Q: The target is a GST C-terminal domain-containing protein from the Telluria group: MLDFYYVATPQGQQLLMFLEETGLPFRRIPKANSLAMVDHWPMDAGEPLALQESGAMLLYLAEKAGFGLPAGMRARTEARQWLFWQKSFECHGRETAELFSTLDKQLAEQAYLCGEQYSVADIACFPWVSARGAQLAAYPSLARWFHAISQRPATQRAYGREMSTFAGAPDRPDPEVDIPALAGVLP

The starting design is a 68-residue minibinder: MTLKEAIRRRFPGLRSHEAALLAWLVWLYFTDREAAEAYMERVRDSDSPLMKLAKRAYRHIKAWDRRR

Here is the predicted structure of the unmutated complex.
């Protein structure tokens, strides 16, 4: 179970998009001051894992879910580079035209930022492009990419009012159930 | 022993978080069936390895419940 300290920012939206793509159950924690997560079901079976930084969250959750991290060292390295590059949208003085031109050039010969597969690189950049809005007509490859991602059901859910906040009972993360009664449930 | 621990012992190839998800799904099915169905409807279009596992498990949970 993920406790999600959502804030209404492009980075918060990256995590909503990822959670909708993967179906990972999460609780939205109200009145968050900053974007964070706590993973009560960490991959190493250890103590609950506190996570900060949206790029780090995306990388961790991609490994956990088996989704969004490209196969192979080269494509995976490129995805990590884009996860750092997306912080350029936060830099004062970086023009939309410069940032959109960079994305448009990358997308000229491939469907997604790291090749033919949708990845965390695309998830990280999409909310920034969405927030910058109406200049896409000048960037035909970026516009094609933006439209394709906008049509994904998970993207529509992440931007809609029907957020997949699933409140698995907060007080029961590891339910105790009679094992003999359930012994035949899984093969 | 917890349900998660029992699932890991019976299926030692499962990673810890996979067993935790399955234990949660079993618990949800028997404590709030309507919420379990709603969750499974929301993840219907996901093809991640973790959600493929969840969908397989849910079919078995329902089949077991019908037989008992």
């Amino acid at each position: 179970m993920l406790d999600f300290y959502y804030v209404a920012t492009p980075q918060g939206q990256q995590l909503l998009m990822f959670l909708e793509e993967t179906g990972l159950p999460f609780r939205r924690i109200p009145k968050a001051n900053s974007l964070a997560m706590v993973d009560h079901w960490p991959m190493d079976a250890g103590e609950p894992l506190a996570l900060q930084e949206s790029g780090a969250m995306l990388l961790y959750l991609a490994e956990k879910a088996g989704f969004g991290l490209p196969a192979g060292m080269r494509a995976r390295t490129e995805a990590r580079q884009w996860l750092f590059w997306q912080k350029s949208f936060e830099c004062h003085g970086r023009e939309t035209a410069e940032l959109f031109s960079t994305l448009d050039k990358q997308l000229a010969e491939q469907a997604y930022l790291c090749g033919e597969q949708y990845s965390v690189a695309d998830i990280a950049c999409f909310p920034w492009v969405s927030a910058r809005g109406a200049q896409l007509a000048a960037y035909p490859s970026l516009a094609r990419w933006f439209h394709a991602i906008s049509q994904r059901p998970a993207t529509q859910r992440a931007y809609g009012r029907e957020m997949s906040t699933f409140a698995g009972a907060p007080d029961r993360p590891d339910p105790e159930v009679d094992i003999p009664a359930l012994a035949g449930v899984l093969p | 022993m917890t349900l998660k621990e029992a699932i890991r012992r019976r299926f030692p190839g499962l990673r810890s978080h996979e067993a935790a998800l399955l234990a949660w799904l079993v618990w949800l099915y028997f404590t709030d069936r309507e919420a379990a169905e709603a969750y499974m409807e929301r993840v219907r279009d996901s093809d991640s390895p973790l959600m493929k596992l969840a969908k397989r498990a849910y079919r078995h949970i329902k089949a077991w419940d019908r037989r008992r």

How does it sit?

A: Its second helix lays His17, Leu21 and Trp24 around target Trp41. Tyr39, in the third, hydrogen-bonds to the backbone of target Gly23, while Phe11, Val26 and Trp64 meet the target's hydrophobic tail. All structures and effects on binding here come from computation rather than experiment.

Q: What if binder arginine 10 goes to aspartate, histidine 60 to asparagine and arginine 67 to leucine?

A: The variant ranks about level, so the start remains the reference, the design to beat. Asn60 adds hydrogen bonds to the backbone of target Val185 and Leu186, but Trp64 leaves target Ala181.

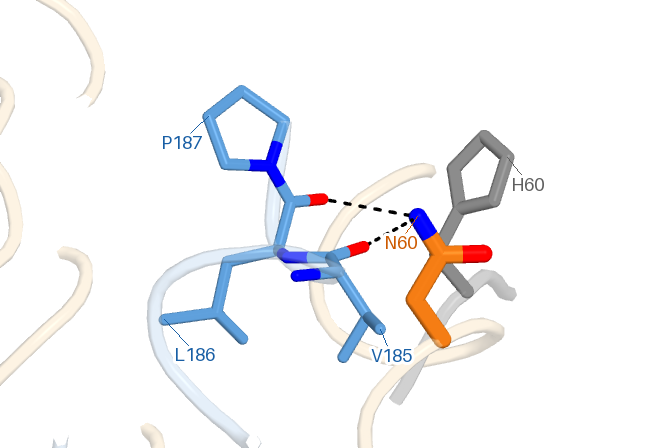
Histidine 60 to asparagine, old side chain gray and new orange, with target Val185 and Leu186 in blue. Only one of the repeated predictions is pictured each time, with dashes for its possible hydrogen bonds; the discussion ignores those that don't recur across predictions.

Q: Isoleucine 7 to valine, phenylalanine 11 to isoleucine, alanine 20 to serine and tryptophan 64 to phenylalanine?

A: This ranks higher and becomes the reference. The binder shifts: Val7 reaches target Leu186, and position 64 trades target Ala181 and Leu182 for Gly184 and Val185. Smaller hydrophobic side chains may let the tail settle closer.

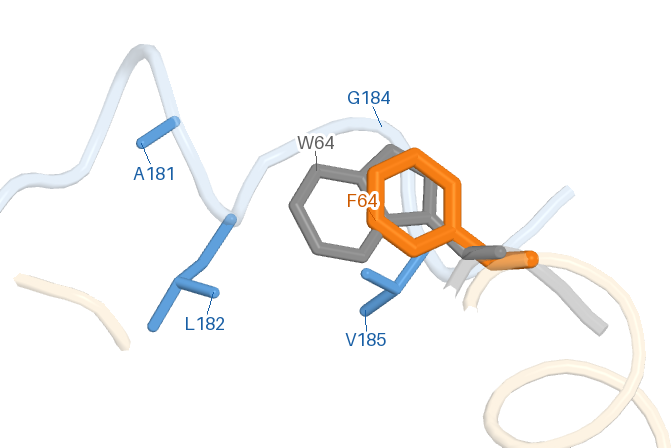
Tryptophan 64 to phenylalanine, near target Ala181, Leu182, Gly184 and Val185.

Q: Histidine 17 to tryptophan, serine 48 to tryptophan, proline 49 to valine and leucine 50 to valine?

A: Little change is expected, and the reference stays. Both tryptophans reach target Leu24 and Ala65, but both valines lose their predecessors' contacts, perhaps cancelling the gain.

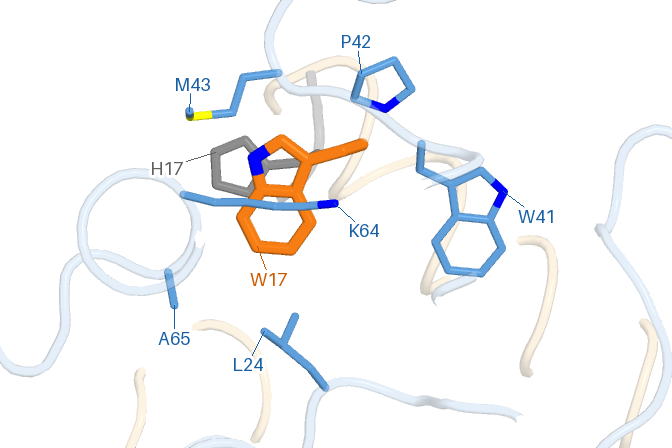
Histidine 17 to tryptophan, near target Leu24, Trp41 and Ala65.

Q: Arginine 15 to tyrosine, serine 20 to lysine, leucine 21 to tryptophan and tyrosine 39 to glutamine?

A: The variant ranks far lower, with no reliable placement. Ser20 and Leu21 lie against target Trp41, so larger replacements may crowd it; Tyr39's ring is also lost.

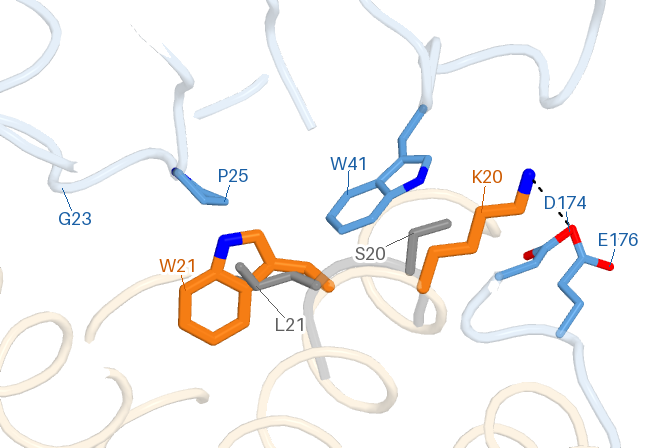
Serine 20 to lysine and leucine 21 to tryptophan, near target Pro25 and Trp41.

Q: Serine 16 to threonine, phenylalanine 30 to tryptophan, valine 43 to glutamate and leucine 50 to phenylalanine?

A: These are expected to hurt. Glu43 gains a salt bridge to target Arg157 but approaches target Glu20, which may repel it. Position 50 moves from target Leu24 and Ala65 to Gly23 and Pro25.

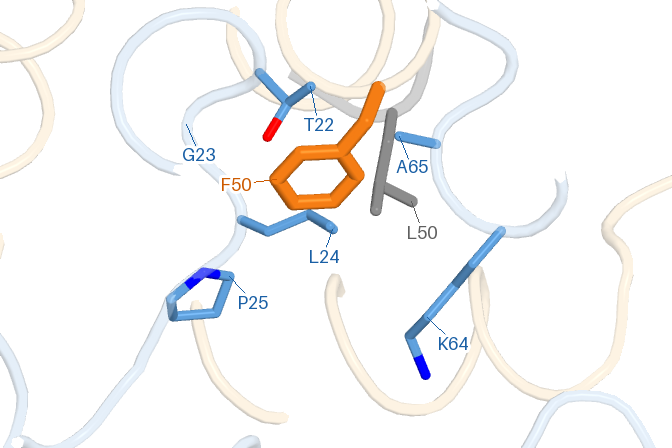
Leucine 50 to phenylalanine, near target Gly23, Leu24, Pro25 and Ala65.

Q: Leucine 3 to methionine, leucine 22 to tyrosine, arginine 42 to serine and phenylalanine 64 to tyrosine?

A: That ranks much lower. Met3 gains tail contacts, but Ser42 lacks arginine's salt bridge to target Glu20 and its packing against target Phe166, a plausible cost.

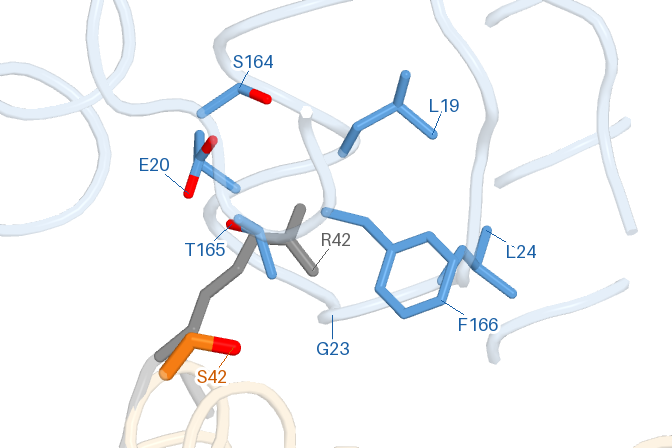
Arginine 42 to serine, near target Glu20, Thr165 and Phe166.

Q: Tryptophan 24 to isoleucine, aspartate 45 to tyrosine and methionine 51 to histidine?

A: They are expected to hurt badly, and the binder's position becomes uncertain. Trp24 spans target Met1, Pro25, Trp41 and Phe166, a surface isoleucine probably cannot cover.

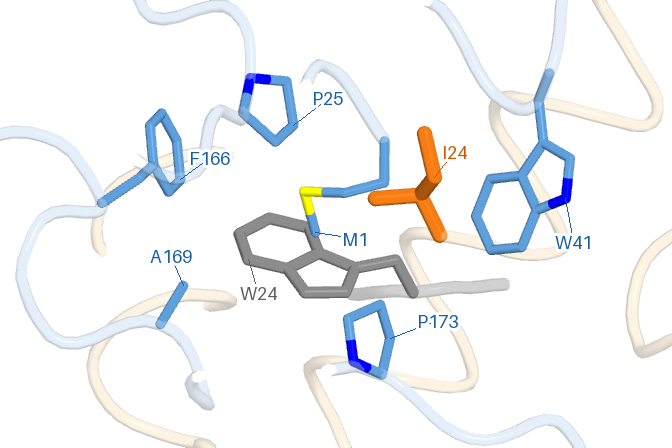
Tryptophan 24 to isoleucine, near target Met1, Pro25, Trp41 and Phe166.

Q: Tryptophan 27 to tyrosine and methionine 51 to isoleucine?

A: The pair is expected to help and joins the reference. Ile51 keeps methionine's contact with target Gly23 and adds target Leu24, suggesting a snugger hydrophobic fit. Position 27 exchanges target Pro170 for Pro175.

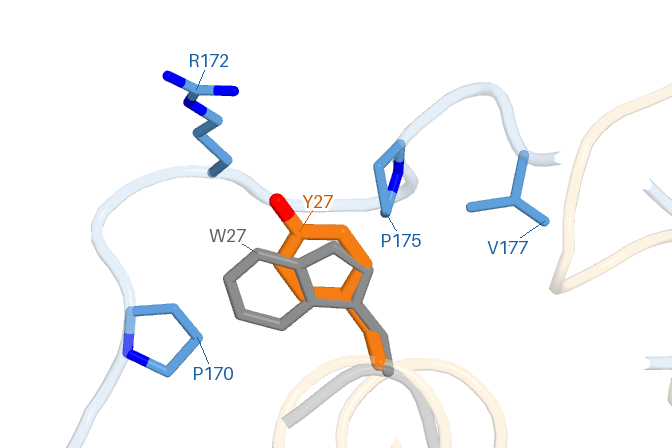
Tryptophan 27 to tyrosine, near target Pro170, Pro175 and Val177.

Q: Valine 26 to isoleucine, isoleucine 51 to glycine and phenylalanine 64 to tryptophan?

A: This variant ranks lower. Without a side chain, Gly51 gives up packing against target Gly23 and Leu24, while Ile26 and Trp64 only graze the tail.

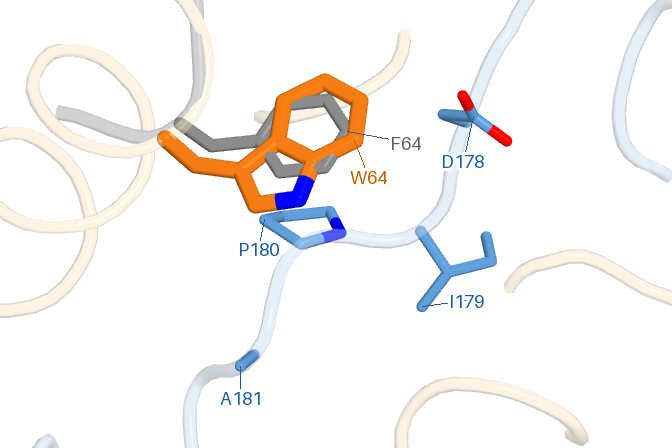
Phenylalanine 64 to tryptophan near target Ala181, with the old binder overlaid on the new pose.

Q: Lysine 4 to tyrosine and isoleucine 51 to valine?

A: Together they rank far lower. Position 4 loses target Asp174, whose charge may suit lysine, and the shorter Val51 no longer reaches target Leu24. Either could be responsible.

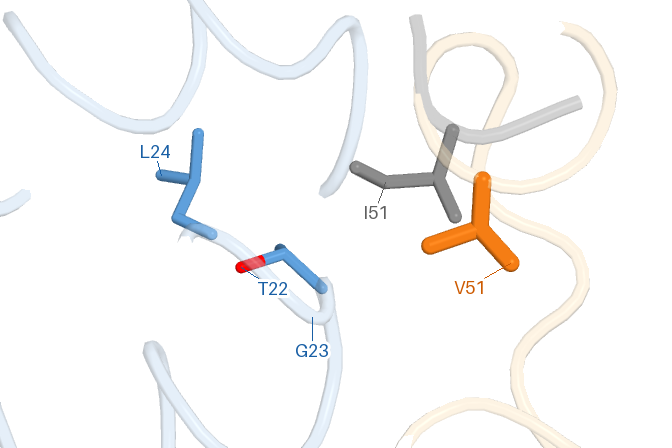
Isoleucine 51 to valine, near target Thr22, Gly23 and Leu24.

Q: Valine 7 to isoleucine, serine 20 to valine and isoleucine 51 to alanine?

A: The set is expected to hurt. Positions 7 and 20 keep their partners, target Leu186 and Trp41, so suspicion falls on Ala51, which loses target Gly23 and Leu24.

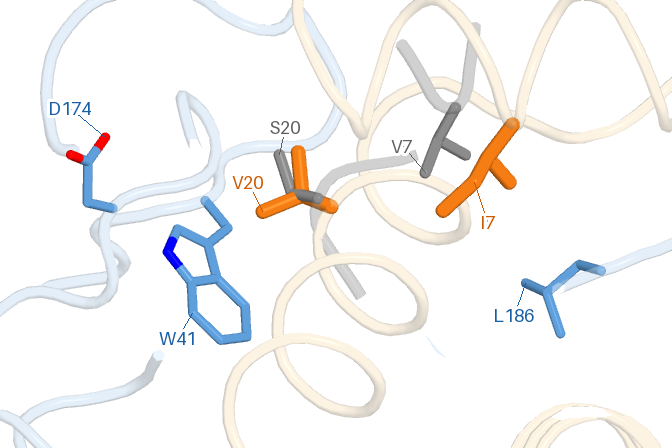
Serine 20 to valine and valine 7 to isoleucine, with target Trp41 and Leu186.

Q: Phenylalanine 30 to valine, arginine 42 to valine and isoleucine 51 to phenylalanine?

A: It ranks far lower, and no dependable complex emerges. The valines may fall short of target Leu182 and Phe166, which their predecessors touch, or Phe51 may be too bulky.

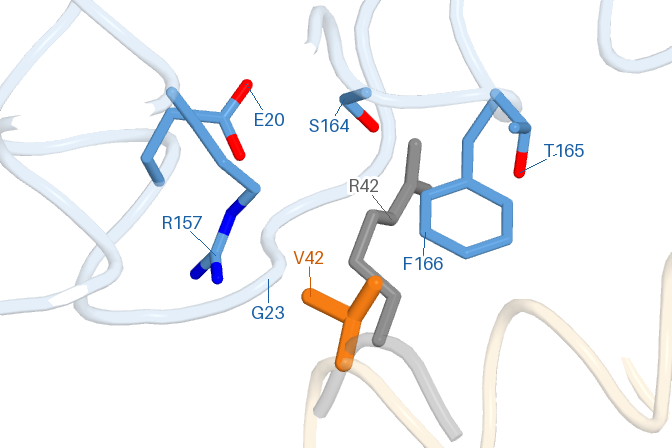
Arginine 42 to valine, near target Glu20, Ser164 and Phe166.

Q: Alanine 6 to leucine, arginine 33 to lysine and aspartate 47 to arginine?

A: This ranks higher, and all three carry forward. The contacts hardly explain it: Leu3 gains target Ile179 as position 6 loosens there, and positions 33 and 47 have no lasting partner before or after.

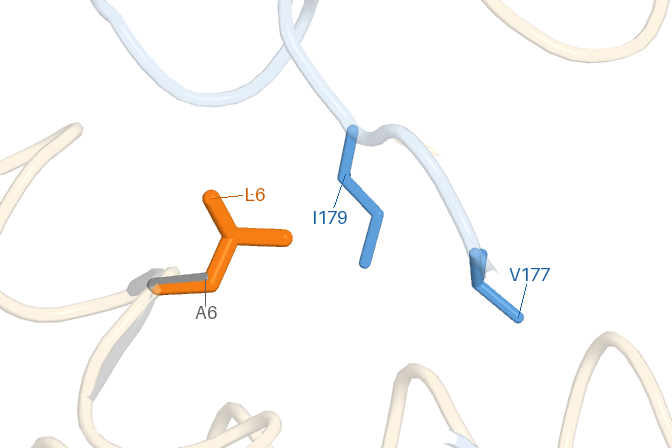
Alanine 6 to leucine near target Val177 and Ile179, with the old binder overlaid on the new pose.

Q: Isoleucine 11 to valine and phenylalanine 64 to tryptophan?

A: The ranking barely moves, so neither is kept. Contacts with target Leu186 and Ala181 disappear, suggesting they contribute little here.

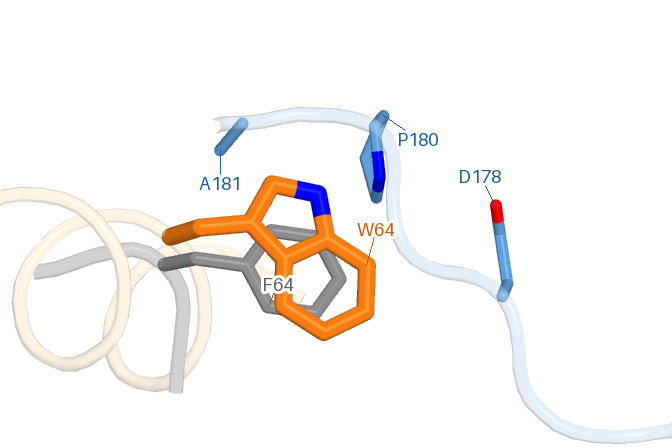
Phenylalanine 64 to tryptophan, near target Pro180 and Ala181.

Q: Tryptophan 24 to isoleucine, tyrosine 39 to threonine, valine 43 to serine and serine 46 to threonine?

A: These are expected to hurt greatly, leaving no trustworthy placement. Removing two aromatic rings that cover target Pro25 and Phe166 is a likely reason.

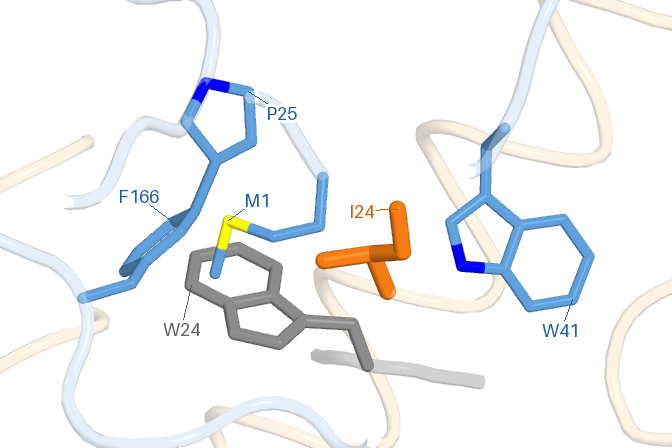
Tryptophan 24 to isoleucine, with target Pro25, Trp41 and Phe166.

Q: Leucine 6 to threonine, isoleucine 11 to alanine and arginine 15 to lysine?

A: The variant ranks alongside the reference, which stays. Positions 6 and 15 have little contact to lose, and position 11's hold on target Leu186 again looks dispensable.

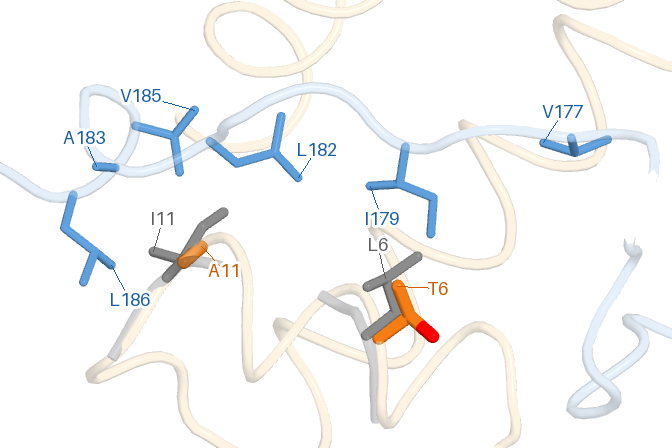
Isoleucine 11 to alanine and leucine 6 to threonine, near target Ile179, Leu182 and Leu186.

Q: Tryptophan 24 to lysine, tyrosine 27 to tryptophan, valine 43 to threonine and phenylalanine 64 to methionine?

A: That combination ranks much lower. Lys24 retains target Trp41 and Phe166 but loses target Met1 and Pro25, and its charge probably suits this nonpolar patch poorly.

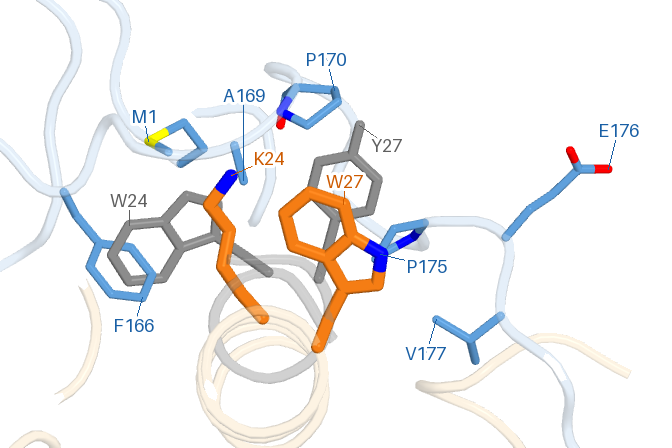
Tryptophan 24 to lysine and tyrosine 27 to tryptophan, near target Met1, Phe166 and Pro170.

Q: Leucine 14 to phenylalanine and serine 48 to tyrosine?

A: The pair is expected to hurt severely. Position 14 stays off the target. Tyr48 loses serine's hydrogen bond to the backbone of target Ala65, and Ser46, Pro49 and Leu50 lose contacts too, as though the ring displaces the binder's loop.

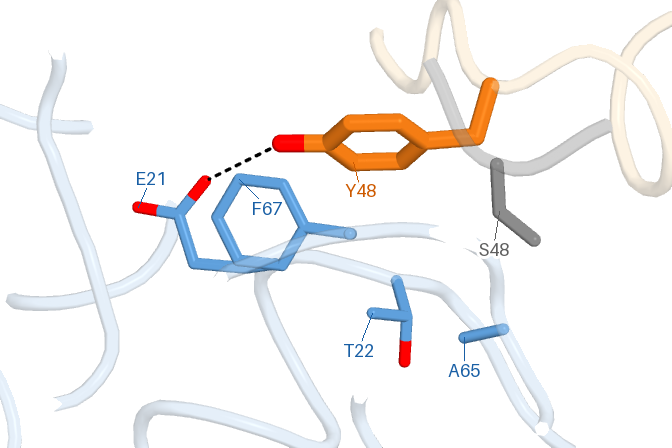
Serine 48 to tyrosine, near target Glu21, Thr22, Ala65 and Phe67.

Q: Which design ranks highest overall?

A: The one with substitutions Leu6, Val7, Ile11, Ser20, Tyr27, Lys33, Arg47, Ile51 and Phe64: MTLKELVRRRIPGLRSHEASLLAWLVYLYFTDKEAAEAYMERVRDSRSPLIKLAKRAYRHIKAFDRRR

It ranks far above the start, with a confidently predicted interface.

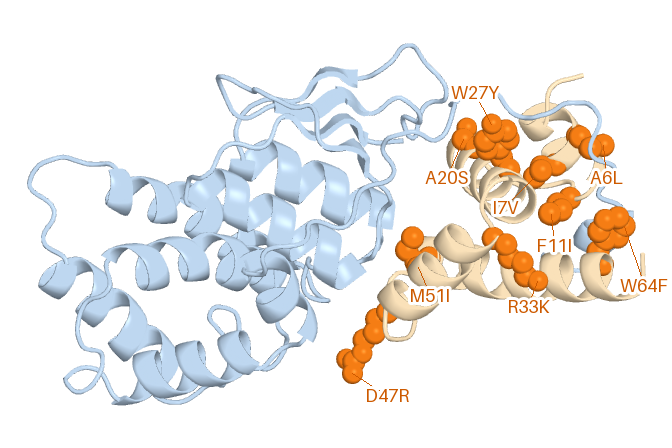
The final complex, target pale blue and binder pale orange, with changed side chains as orange spheres.

Q: What does this target want from a binder?

A: The predictions favor aromatic rings, Trp24 and Tyr39, over target Pro25 and Phe166, with compact residues at 20 and 21 beside target Trp41. They favor Ile51 against target Gly23 and Leu24, a long, positive Arg42 near target Glu20, and serines at 46 and 48 hydrogen-bonding to the target's backbone. Positions 11 and 64 look more forgiving.

They discourage losing the ring at 24, shortening 42, and shrinking 51 or making it aromatic. Bulk at 48 is uncertain: the tyrosine variant ranks far lower, while the tryptophan variant holds level. Since substitutions always come in groups, each preference remains an inference.